# Side-chain swaps in an antibody Fv against GreA

The target is GreA from Corynebacterium, a transcription elongation factor that helps stalled RNA polymerase resume work. The site is a helical surface where arginines and glutamates lie among small and nonpolar side chains. All structures and binding outcomes here are predictions, with no affinity measurements behind them.

Target sequence: MADNQTTWLTQESFDRLNDELNALKANRPALAAEINERREEGDLKENGGYHAAREQQGQEEARIAYLEELLDSATIGEAPQESGVALVGSVVHIYYDGDEDDKETFLIGTRGLESSNPDLETYSTDAPLGAALVGAKEGETREYKSPTGDTISVTLVKAEPYDPDRDVPRAEQ

Starting Fv: VH: QVQLVQSGAEVRKPGASVKVSCKASGDTFSNYLYSWVRQAPGQGLEWMGGIDPLLEMLNYAQAFQGRVTITANESTSTAYMELSSLRSEDTAIYYCARADELFSPFEYWGAGTLVTVSS VL: DIQMTQSPSTLSASIGDRVTITCRASEGIKDQLAWYQQKPGKAPKLLIYKASTLQSGAPSRFSGSGSGTDFTLTISSLQPDDFATYYCQQYKDLPTTFGGGTKLEIK

A model of the two together, with the target as the first chain:
Amino acid sequence: MADNQTTWLTQESFDRLNDELNALKANRPALAAEINERREEGDLKENGGYHAAREQQGQEEARIAYLEELLDSATIGEAPQESGVALVGSVVHIYYDGDEDDKETFLIGTRGLESSNPDLETYSTDAPLGAALVGAKEGETREYKSPTGDTISVTLVKAEPYDPDRDVPRAEQ
Amino acid sequence: QVQLVQSGAEVRKPGASVKVSCKASGDTFSNYLYSWVRQAPGQGLEWMGGIDPLLEMLNYAQAFQGRVTITANESTSTAYMELSSLRSEDTAIYYCARADELFSPFEYWGAGTLVTVSS
Amino acid sequence: DIQMTQSPSTLSASIGDRVTITCRASEGIKDQLAWYQQKPGKAPKLLIYKASTLQSGAPSRFSGSGSGTDFTLTISSLQPDDFATYYCQQYKDLPTTFGGGTKLEIK
């Protein structure tokens, strides 16, 4: 599947993610010190604090690596100005397998990017559904494979730019 | 007491792959982080990447991303580094080194493995 | 990436001399700096960590100082065994990076 070639972020989202990245990096010495302190307690196989600290370091470093890649590839700006084409930063209205009653609305984004609206889910272009929709025009039907190998079709009803300061556009009745 | 024993010297042609081993002893293998550092003839030290064998957490230097594969086998207490698509500039001594955790200095080093890439 | 700049690249000195080697980081690394000694045909050997903590078994004539971006390795009275190449390393951030080295030669 095609990789994410461009990542769009609002200035607000970029700043929030960058603050998280800096906070995680700033915690590196404290977590390293905790690991080494617990190593000096002996009997490492029976030391749950040691293993928990090692696991936490692994989780935080994975998040740091993700954020560094995301922010390094980011383009800062407003949501895409173009409507009618599904792009990163678009709110899309779709239906599945030709069934106009089987509807879904979501934001096309990247992992680690979330909408400010708790009722609006974000799907990554790394996922089969998001990858299949990127570049689609309203009225187009795209297909992708489920994990079980089933072919799923999805029809783009509407694509609009996401604006975190506005209500999510409703599909036409 | 703590020892890192590396596999012997290797000669390869350009385009081939090489896999170097590093057997650790003296401590519990999975409690430490194992890194690979190379040194070309007459040059300095260059970190390639490392592995936390407990978490199977991997970190690679950007210059080697896509060509280097670091693995570990806990049952044999052995770390491995495989470098593919070899070029003449990959001729170097490859060291394994152990750190207490990801942001610690390298307290223990293997003796190094010379990899020579020539046609 | 954090670049480590060592100077000088080569240093000639006599037994008994006081020797100073410097290392500069391209950004602040607090005290997360190590010094290594490497003799020809041998692996590097850790001498100093946390900028100034002497590794167990390292001779007391070695000392380290500095924090932030500027670091110094000092050998108070040079011995025959000290002729080697010295490297600094930052381990604050990934990728961990080394200085270009200082070759210490007998005069």

Residues are numbered sequentially along each chain, not by an antibody numbering scheme. The site runs from target K25 to E61 and includes the arginines R28, R39 and R54. Each variant is built on the running best and compared with it.

## Heavy-chain N31D

Heavy-chain N31, in CDR-H1, makes backbone hydrogen bonds with target R39, Y50 and R54 and lies against L44 and Y50. With N31D the design comes out ahead in the prediction and becomes the running best. D31 keeps the bonds to R39 and Y50 and the contact with L44. It gains no new contact, but a negative charge near R39 and R54 is plausibly favorable.

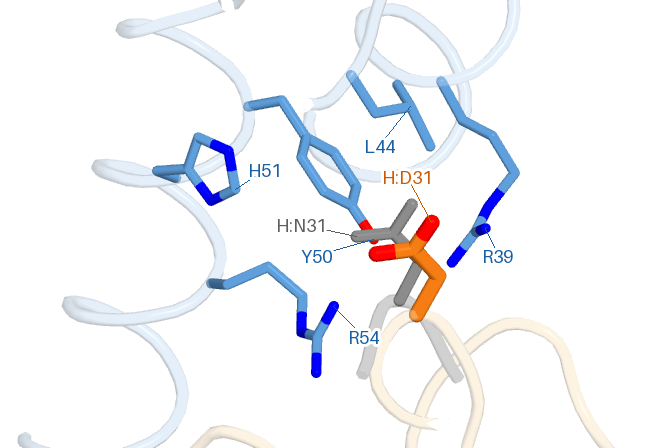
Heavy-chain N31D, with the old side chain in gray, the new one in orange, and target R39, L44, Y50, H51 and R54 in blue. These views use one predicted model apiece and draw its polar contacts as dashes; the text goes by what most predictions agree on, which may be fewer bonds.

## Heavy-chain S104Y

Heavy-chain S104, in CDR-H3, hydrogen-bonds to target N36. The S104Y variant underperforms badly in silico and is set aside. The complex cannot be modelled reliably, so contacts offer no explanation. A large ring may be hard to accommodate among the neighboring side chains of this particular design.

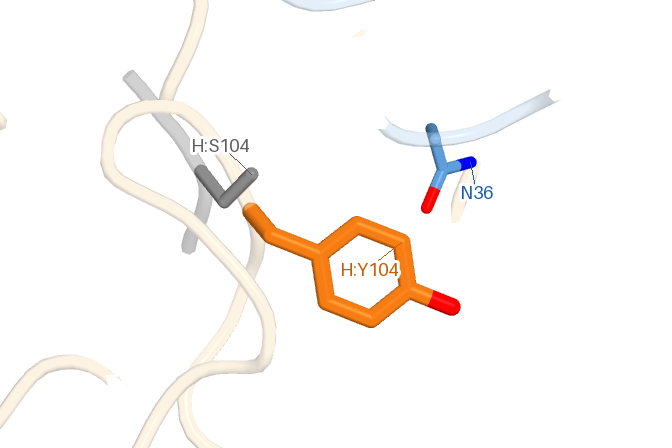
Heavy-chain S104Y beside target N36.

## Heavy-chain Y32L

Heavy-chain Y32, in CDR-H1, rests against target R39. Y32L is expected to be a much weaker binder and is not kept. No dependable binding arrangement emerges. An aromatic ring offers arginine a flat face and a possible cation–π interaction, which a branched leucine cannot supply.

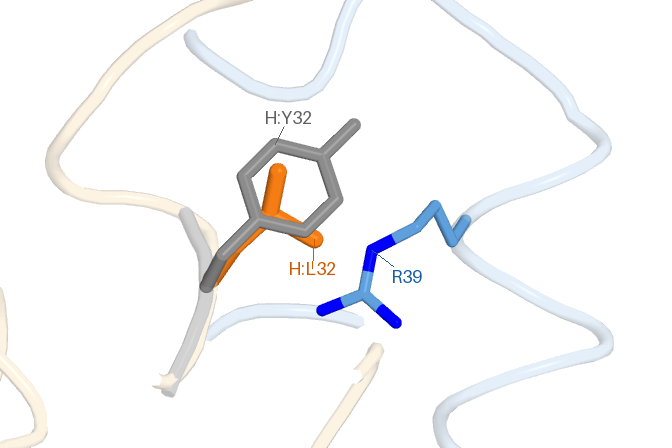
Heavy-chain Y32L beside target R39.

## Light-chain L94F

Light-chain L94, in CDR-L3, only grazes target R28 and E61. Predicted binding is sharply reduced by L94F, so leucine stays. F94 finds no consistent partner. Heavy-chain L102 gains contact with target Q57, but heavy-chain S104 loses target N36 and light-chain Q32 loses target P29. The bulkier ring may disturb nearby loops without adding anything itself.

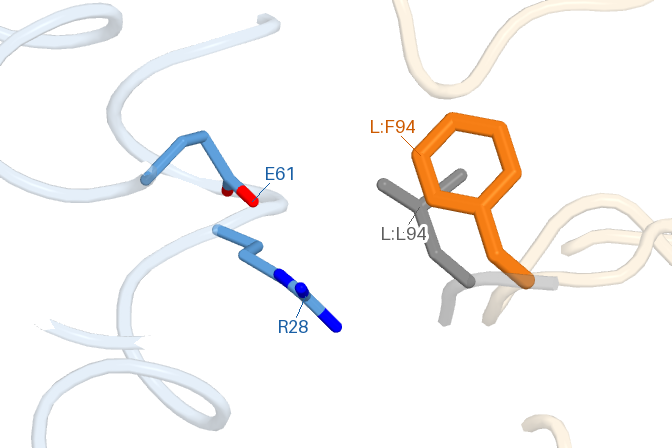
Light-chain L94F with target R28 and E61.

## Heavy-chain F103Y

Heavy-chain F103, in CDR-H3, lies against target R28 and E61. With F103Y the modelled interface deteriorates, and the swap is dropped. Tyrosine keeps the packing and adds hydrogen bonds to both residues, yet the contacts of heavy-chain S104 with target N36 and light-chain Q32 with target P29 disappear. Fitting the hydroxyl may shift the binder enough to cost more than the new bonds return.

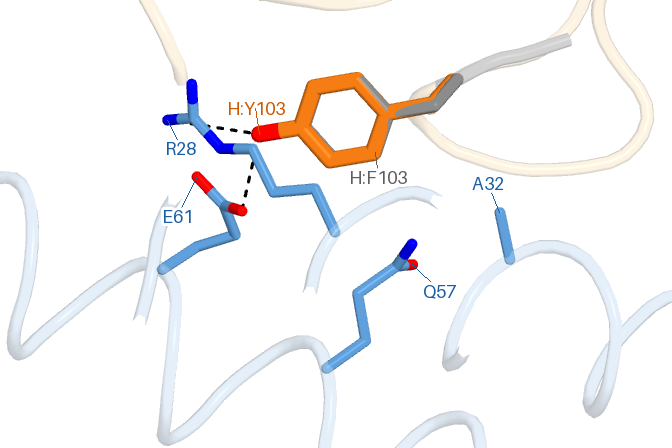
Heavy-chain F103Y among target R28, A32, Q57 and E61.

## Heavy-chain L54S + heavy-chain L55K + light-chain Q32G

In CDR-H2, heavy-chain L54 leans on target R54, while L55 brushes target R54, E55 and G58. Light-chain Q32, in CDR-L1, sits against target P29. Together, L54S + L55K + Q32G come out far behind in the prediction and are discarded.

None of the new residues holds a lasting contact. Heavy-chain F103 picks up target P29, but heavy-chain D31 loses target L44 and Y50, and heavy-chain L102 loses target E61. Removing packing surface on both flanks probably loosens the fit, though no single swap can be blamed.

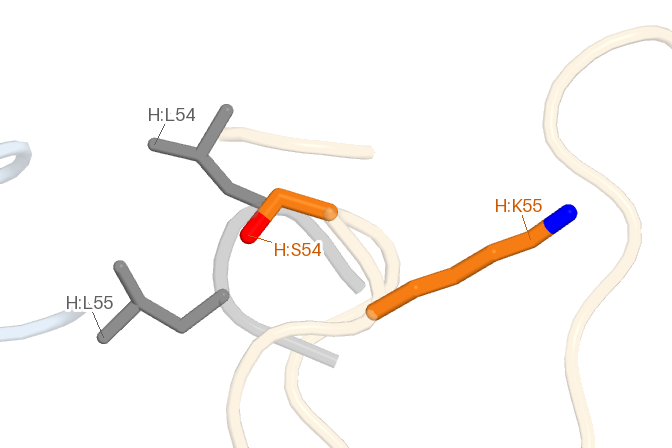
Heavy-chain L54S + L55K, with the old binder laid onto the new pose and no target residue near enough to be drawn.

## Heavy-chain E101V

Heavy-chain E101, in CDR-H3, touches target A32 and I35 and hydrogen-bonds to Q57. E101V outperforms the running best in silico and replaces it, carrying N31D along. Valine keeps the contacts with A32 and I35, and target Q57 now bonds with the backbone of heavy-chain L102. A compact nonpolar side chain likely suits this alanine–isoleucine patch better than a carboxylate, which is costly to remove from water.

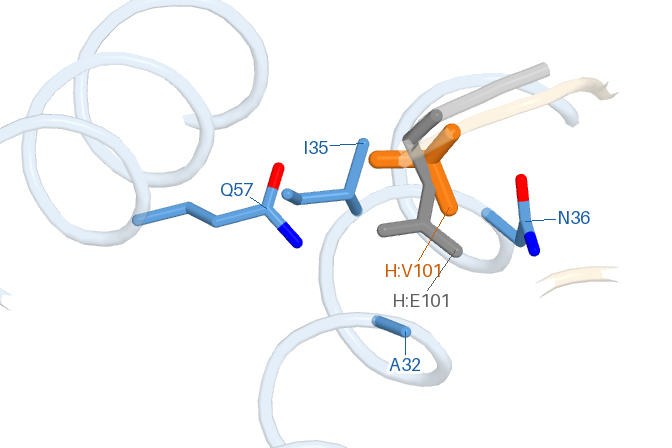
Heavy-chain E101V among target A32, I35, N36 and Q57.

## Light-chain D93W

Light-chain D93, in CDR-L3, forms a salt bridge with target R28. Predicted binding is greatly reduced by D93W, and aspartate is retained. The model settles on no trustworthy placement of the Fv. Tryptophan removes the charge and adds considerable bulk, and either could be responsible.

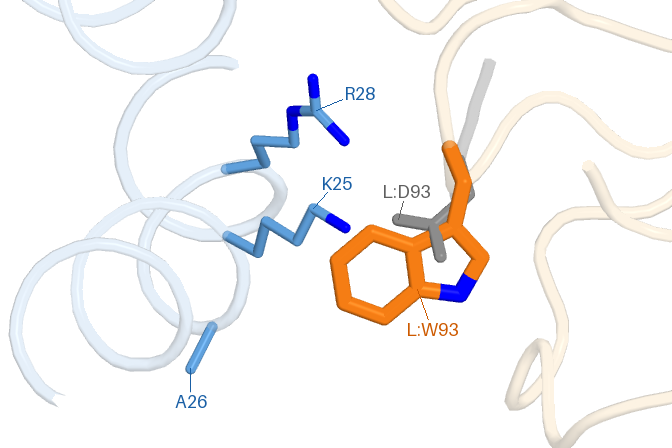
Light-chain D93W near target K25, A26 and R28.

## Heavy-chain D31L + heavy-chain D52P + light-chain K30R

In the running best, heavy-chain D31 makes backbone hydrogen bonds with target R39 and Y50 and now also a salt bridge with R54. Heavy-chain D52, in CDR-H2, pairs with the same R54. Light-chain K30, in CDR-L1, bonds to the backbone of target A26.

The D31L + D52P + K30R variant is expected to be a far weaker binder and goes no further. Its position on the target is uncertain. Stripping the acidic partners from R54 is a likely cause, and proline may distort CDR-H2, but the effects cannot be separated.

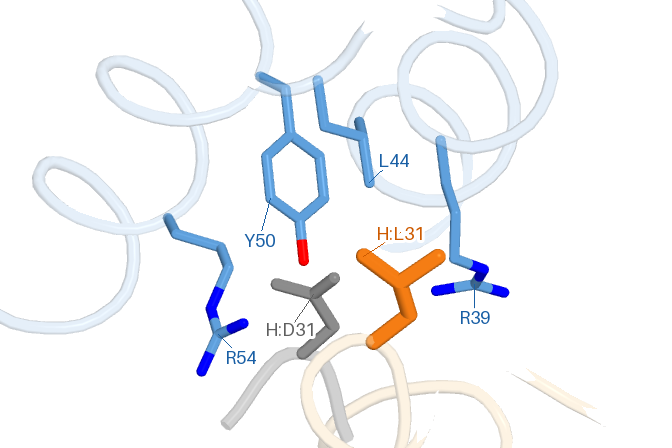
Heavy-chain D31L with target R39, L44, Y50 and R54.

## Heavy-chain F103G

F103G removes the heavy-chain ring that lies against target R28 and E61. The variant comes out behind in the prediction and is not adopted. Glycine makes only a faint contact with target A32. Other residues engage instead: heavy-chain N59 bonds to target E61, heavy-chain L102 meets target Q57, and light-chain L94 reaches target R28. These contacts apparently make up for only part of the missing ring.

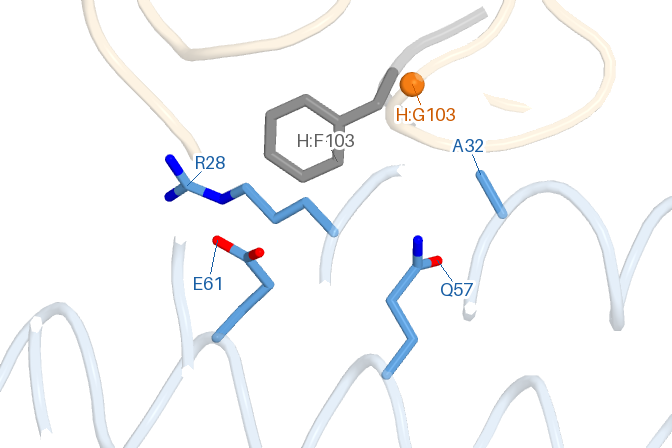
Heavy-chain F103G among target R28, A32, Q57 and E61.

## Heavy-chain Y32W + light-chain Q32K + light-chain K92D

Heavy-chain Y32 contacts target R39, light-chain Q32 contacts target P29, and light-chain K92, in CDR-L3, skims target K25 and R28. Y32W + Q32K + K92D underperforms by a wide margin in silico, leaving the running best in place. No credible complex is obtained, so the cause is unresolved. Tryptophan may be too large beside R39, or the rearranged light-chain charges may be unfavorable.

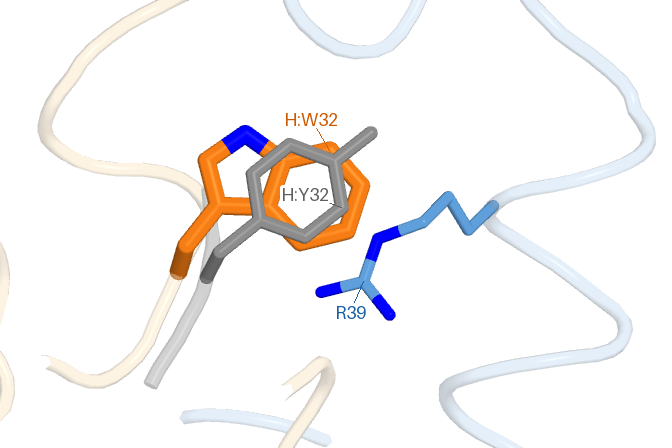
Heavy-chain Y32W beside target R39.

## Heavy-chain D100M

Heavy-chain D100, in CDR-H3, lies against target R39 and makes a backbone hydrogen bond with it. Predicted binding is reduced with D100M, which is dropped. Methionine keeps the same interactions, so the contacts do not account for the decline. A polar side chain may simply be better suited to the surroundings of the arginine.

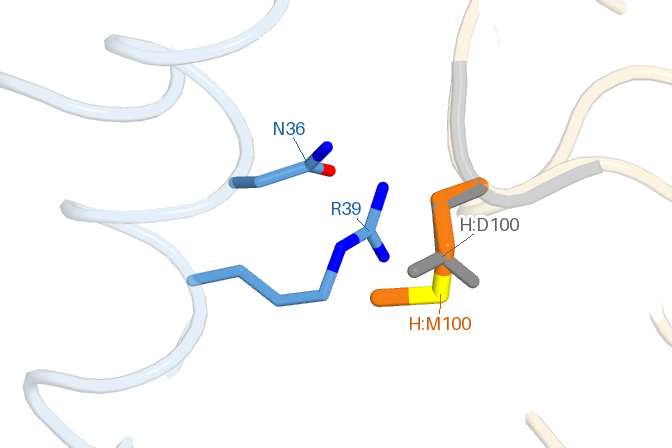
Heavy-chain D100M with target N36 and R39.

## Heavy-chain D100Q

D100Q places a neutral amide at the same heavy-chain position against target R39. Predicted binding is essentially unchanged, and the running best keeps D100. Glutamine preserves the interactions with R39 and both touches and hydrogen-bonds to target N36, while heavy-chain L55 gains contact with target E55. The negative charge thus seems dispensable when another polar group compensates.

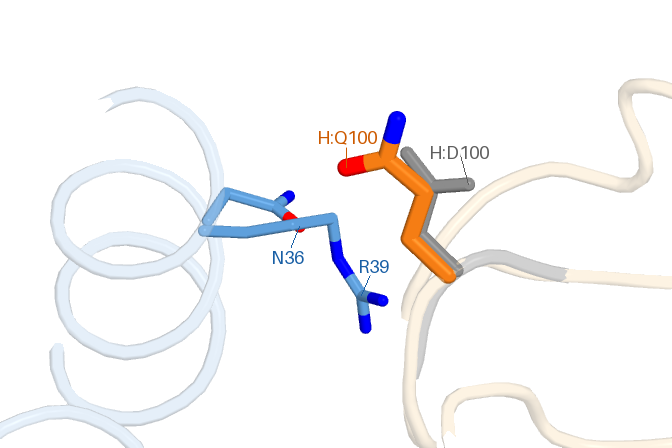
Heavy-chain D100Q with target N36 and R39.

## Heavy-chain D100F + light-chain K30R + light-chain L94F

Heavy-chain D100 engages target R39, light-chain K30 bonds to the backbone of target A26, and light-chain L94 lightly touches target R28 and E61. Under D100F + K30R + L94F the modelled interface deteriorates, and none of the swaps is kept.

F100 spreads over target I35, N36, R39, L44 and Y50 but loses the backbone bond to R39. R30 rests on target P29, and F94 remains marginal. Heavy-chain D31 gives up its bond to R39 and exchanges its R54 salt bridge for a backbone bond. Heavy-chain Y32 also loses R39, and heavy-chain R98 sits close to that like charge. The wider packing may not repay this disruption, although L94F was already unfavorable alone.

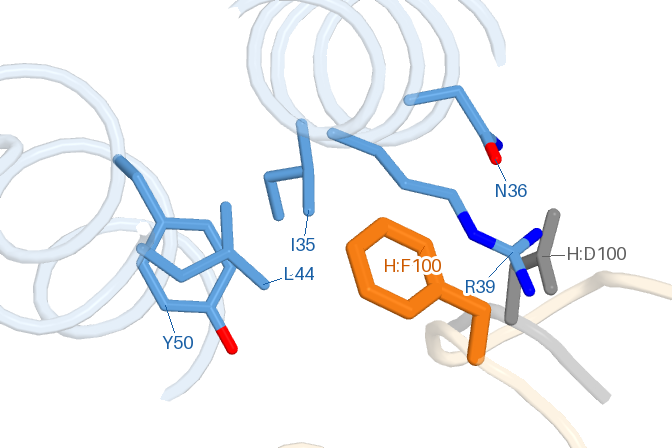
Heavy-chain D100F among target I35, N36, R39, L44 and Y50.

## Light-chain D93Y

D93Y replaces the light-chain salt bridge partner of target R28 with a ring that carries a hydroxyl. The variant falls far behind in the prediction and is set aside. As with tryptophan, no reliable complex results. This suggests that R28 favors a small acidic partner here, though charge and size have not been varied separately.

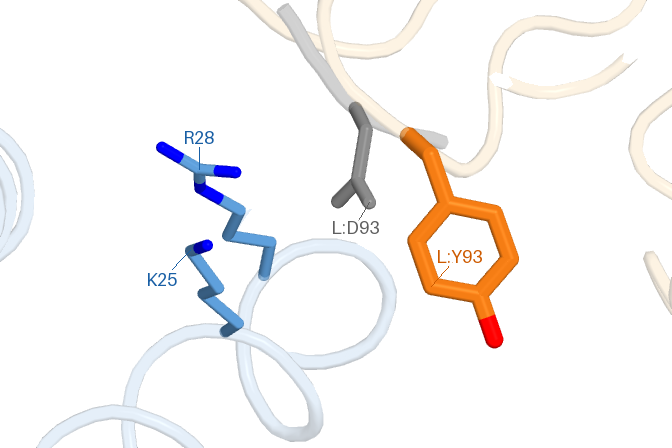
Light-chain D93Y near target K25 and R28.

## Heavy-chain F103Q

F103Q puts a flexible polar side chain where the heavy-chain ring meets target R28 and E61. It is expected to be a much weaker binder, so phenylalanine stays. Q103 touches R28 but no longer E61. Despite some new packing by other heavy-chain residues, heavy-chain L102 loses its backbone bond to target Q57 and light-chain Q32 loses target P29. Taken with tyrosine and glycine, the result points to a space best filled by an unsubstituted nonpolar ring.

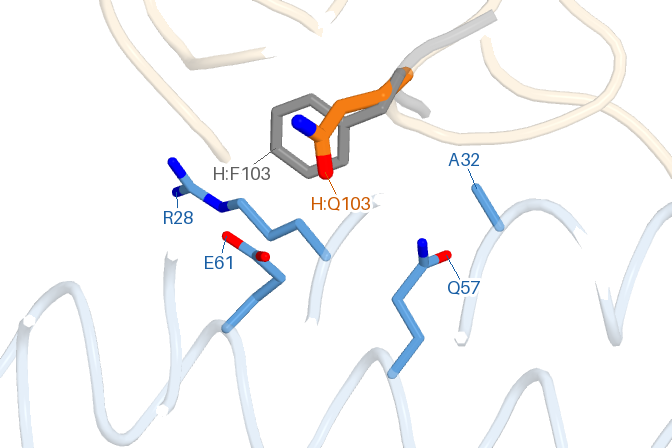
Heavy-chain F103Q among target R28, A32, Q57 and E61.

## Heavy-chain Y32F + L33I + S104Y

Heavy-chain Y32 rests on target R39, its CDR-H1 neighbor L33 has no regular target contact, and heavy-chain S104 now only brushes target N36. With Y32F + L33I + S104Y the modelled interface improves, and this variant becomes the running best.

F32 keeps the contact with R39, I33 just reaches target R54, and Y104 lies across target A32 and N36. Heavy-chain V101 and L102 add packing against target N36 and Q57, respectively, while heavy-chain D31 loses its R54 salt bridge. S104Y was strongly unfavorable alone, so its effect appears to depend on context. The earlier E101V or the accompanying swaps may make room for the ring, but no variant isolates the source of the gain.

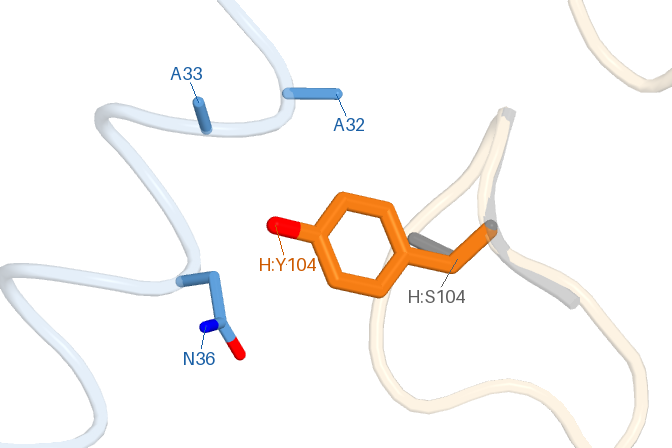
Heavy-chain S104Y against target A32, A33 and N36.

## The final design

The best design overall carries heavy-chain N31D + Y32F + L33I + E101V + S104Y, with the light chain unaltered. It comes out far ahead of the starting Fv in the prediction, although its modelled interface is only moderately certain.

Final Fv: VH: QVQLVQSGAEVRKPGASVKVSCKASGDTFSDFIYSWVRQAPGQGLEWMGGIDPLLEMLNYAQAFQGRVTITANESTSTAYMELSSLRSEDTAIYYCARADVLFYPFEYWGAGTLVTVSS VL: DIQMTQSPSTLSASIGDRVTITCRASEGIKDQLAWYQQKPGKAPKLLIYKASTLQSGAPSRFSGSGSGTDFTLTISSLQPDDFATYYCQQYKDLPTTFGGGTKLEIK

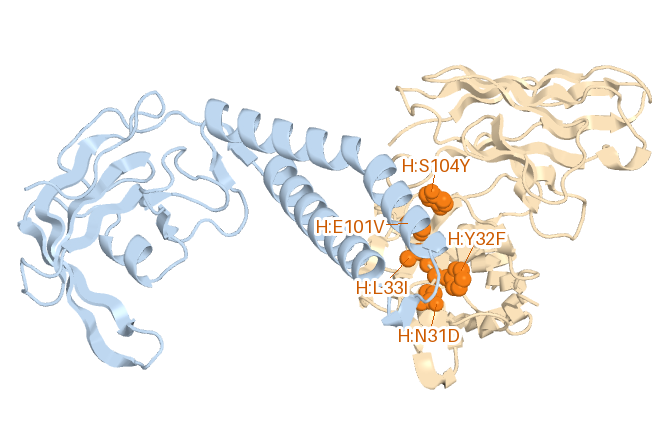
The final complex, with the target in pale blue, the binder in pale orange, and side chains that differ from the start as orange spheres.

## What this target wants from a binder

The predictions favor acidic residues near the target's arginines: light-chain D93 at R28, heavy-chain D52 at R54, and heavy-chain D31 near R39 and R54. The support for D52, and for heavy-chain L54 against R54 and light-chain Q32 against P29, rests on their contacts and on combined swaps only. Target R39 is best served by phenylalanine or tyrosine at heavy-chain position 32 and a polar residue, aspartate or glutamine, at heavy-chain position 100.

In the middle of the site, the predictions favor nonpolar packing from CDR-H3. Heavy-chain V101 covers target A32, I35 and N36, L102 meets Q57 and E61, and F103 spans R28 and E61. Heavy-chain Y104 fits against target A32 and N36, but is supported only alongside the other retained swaps.

The predictions disfavor aromatic residues at light-chain positions 93 and 94, leucine at heavy-chain position 32, nonpolar residues at heavy-chain position 100, and every tested replacement of heavy-chain F103. Extra hydrogen bonds or broader packing at one position are best avoided when they cost the contacts around it.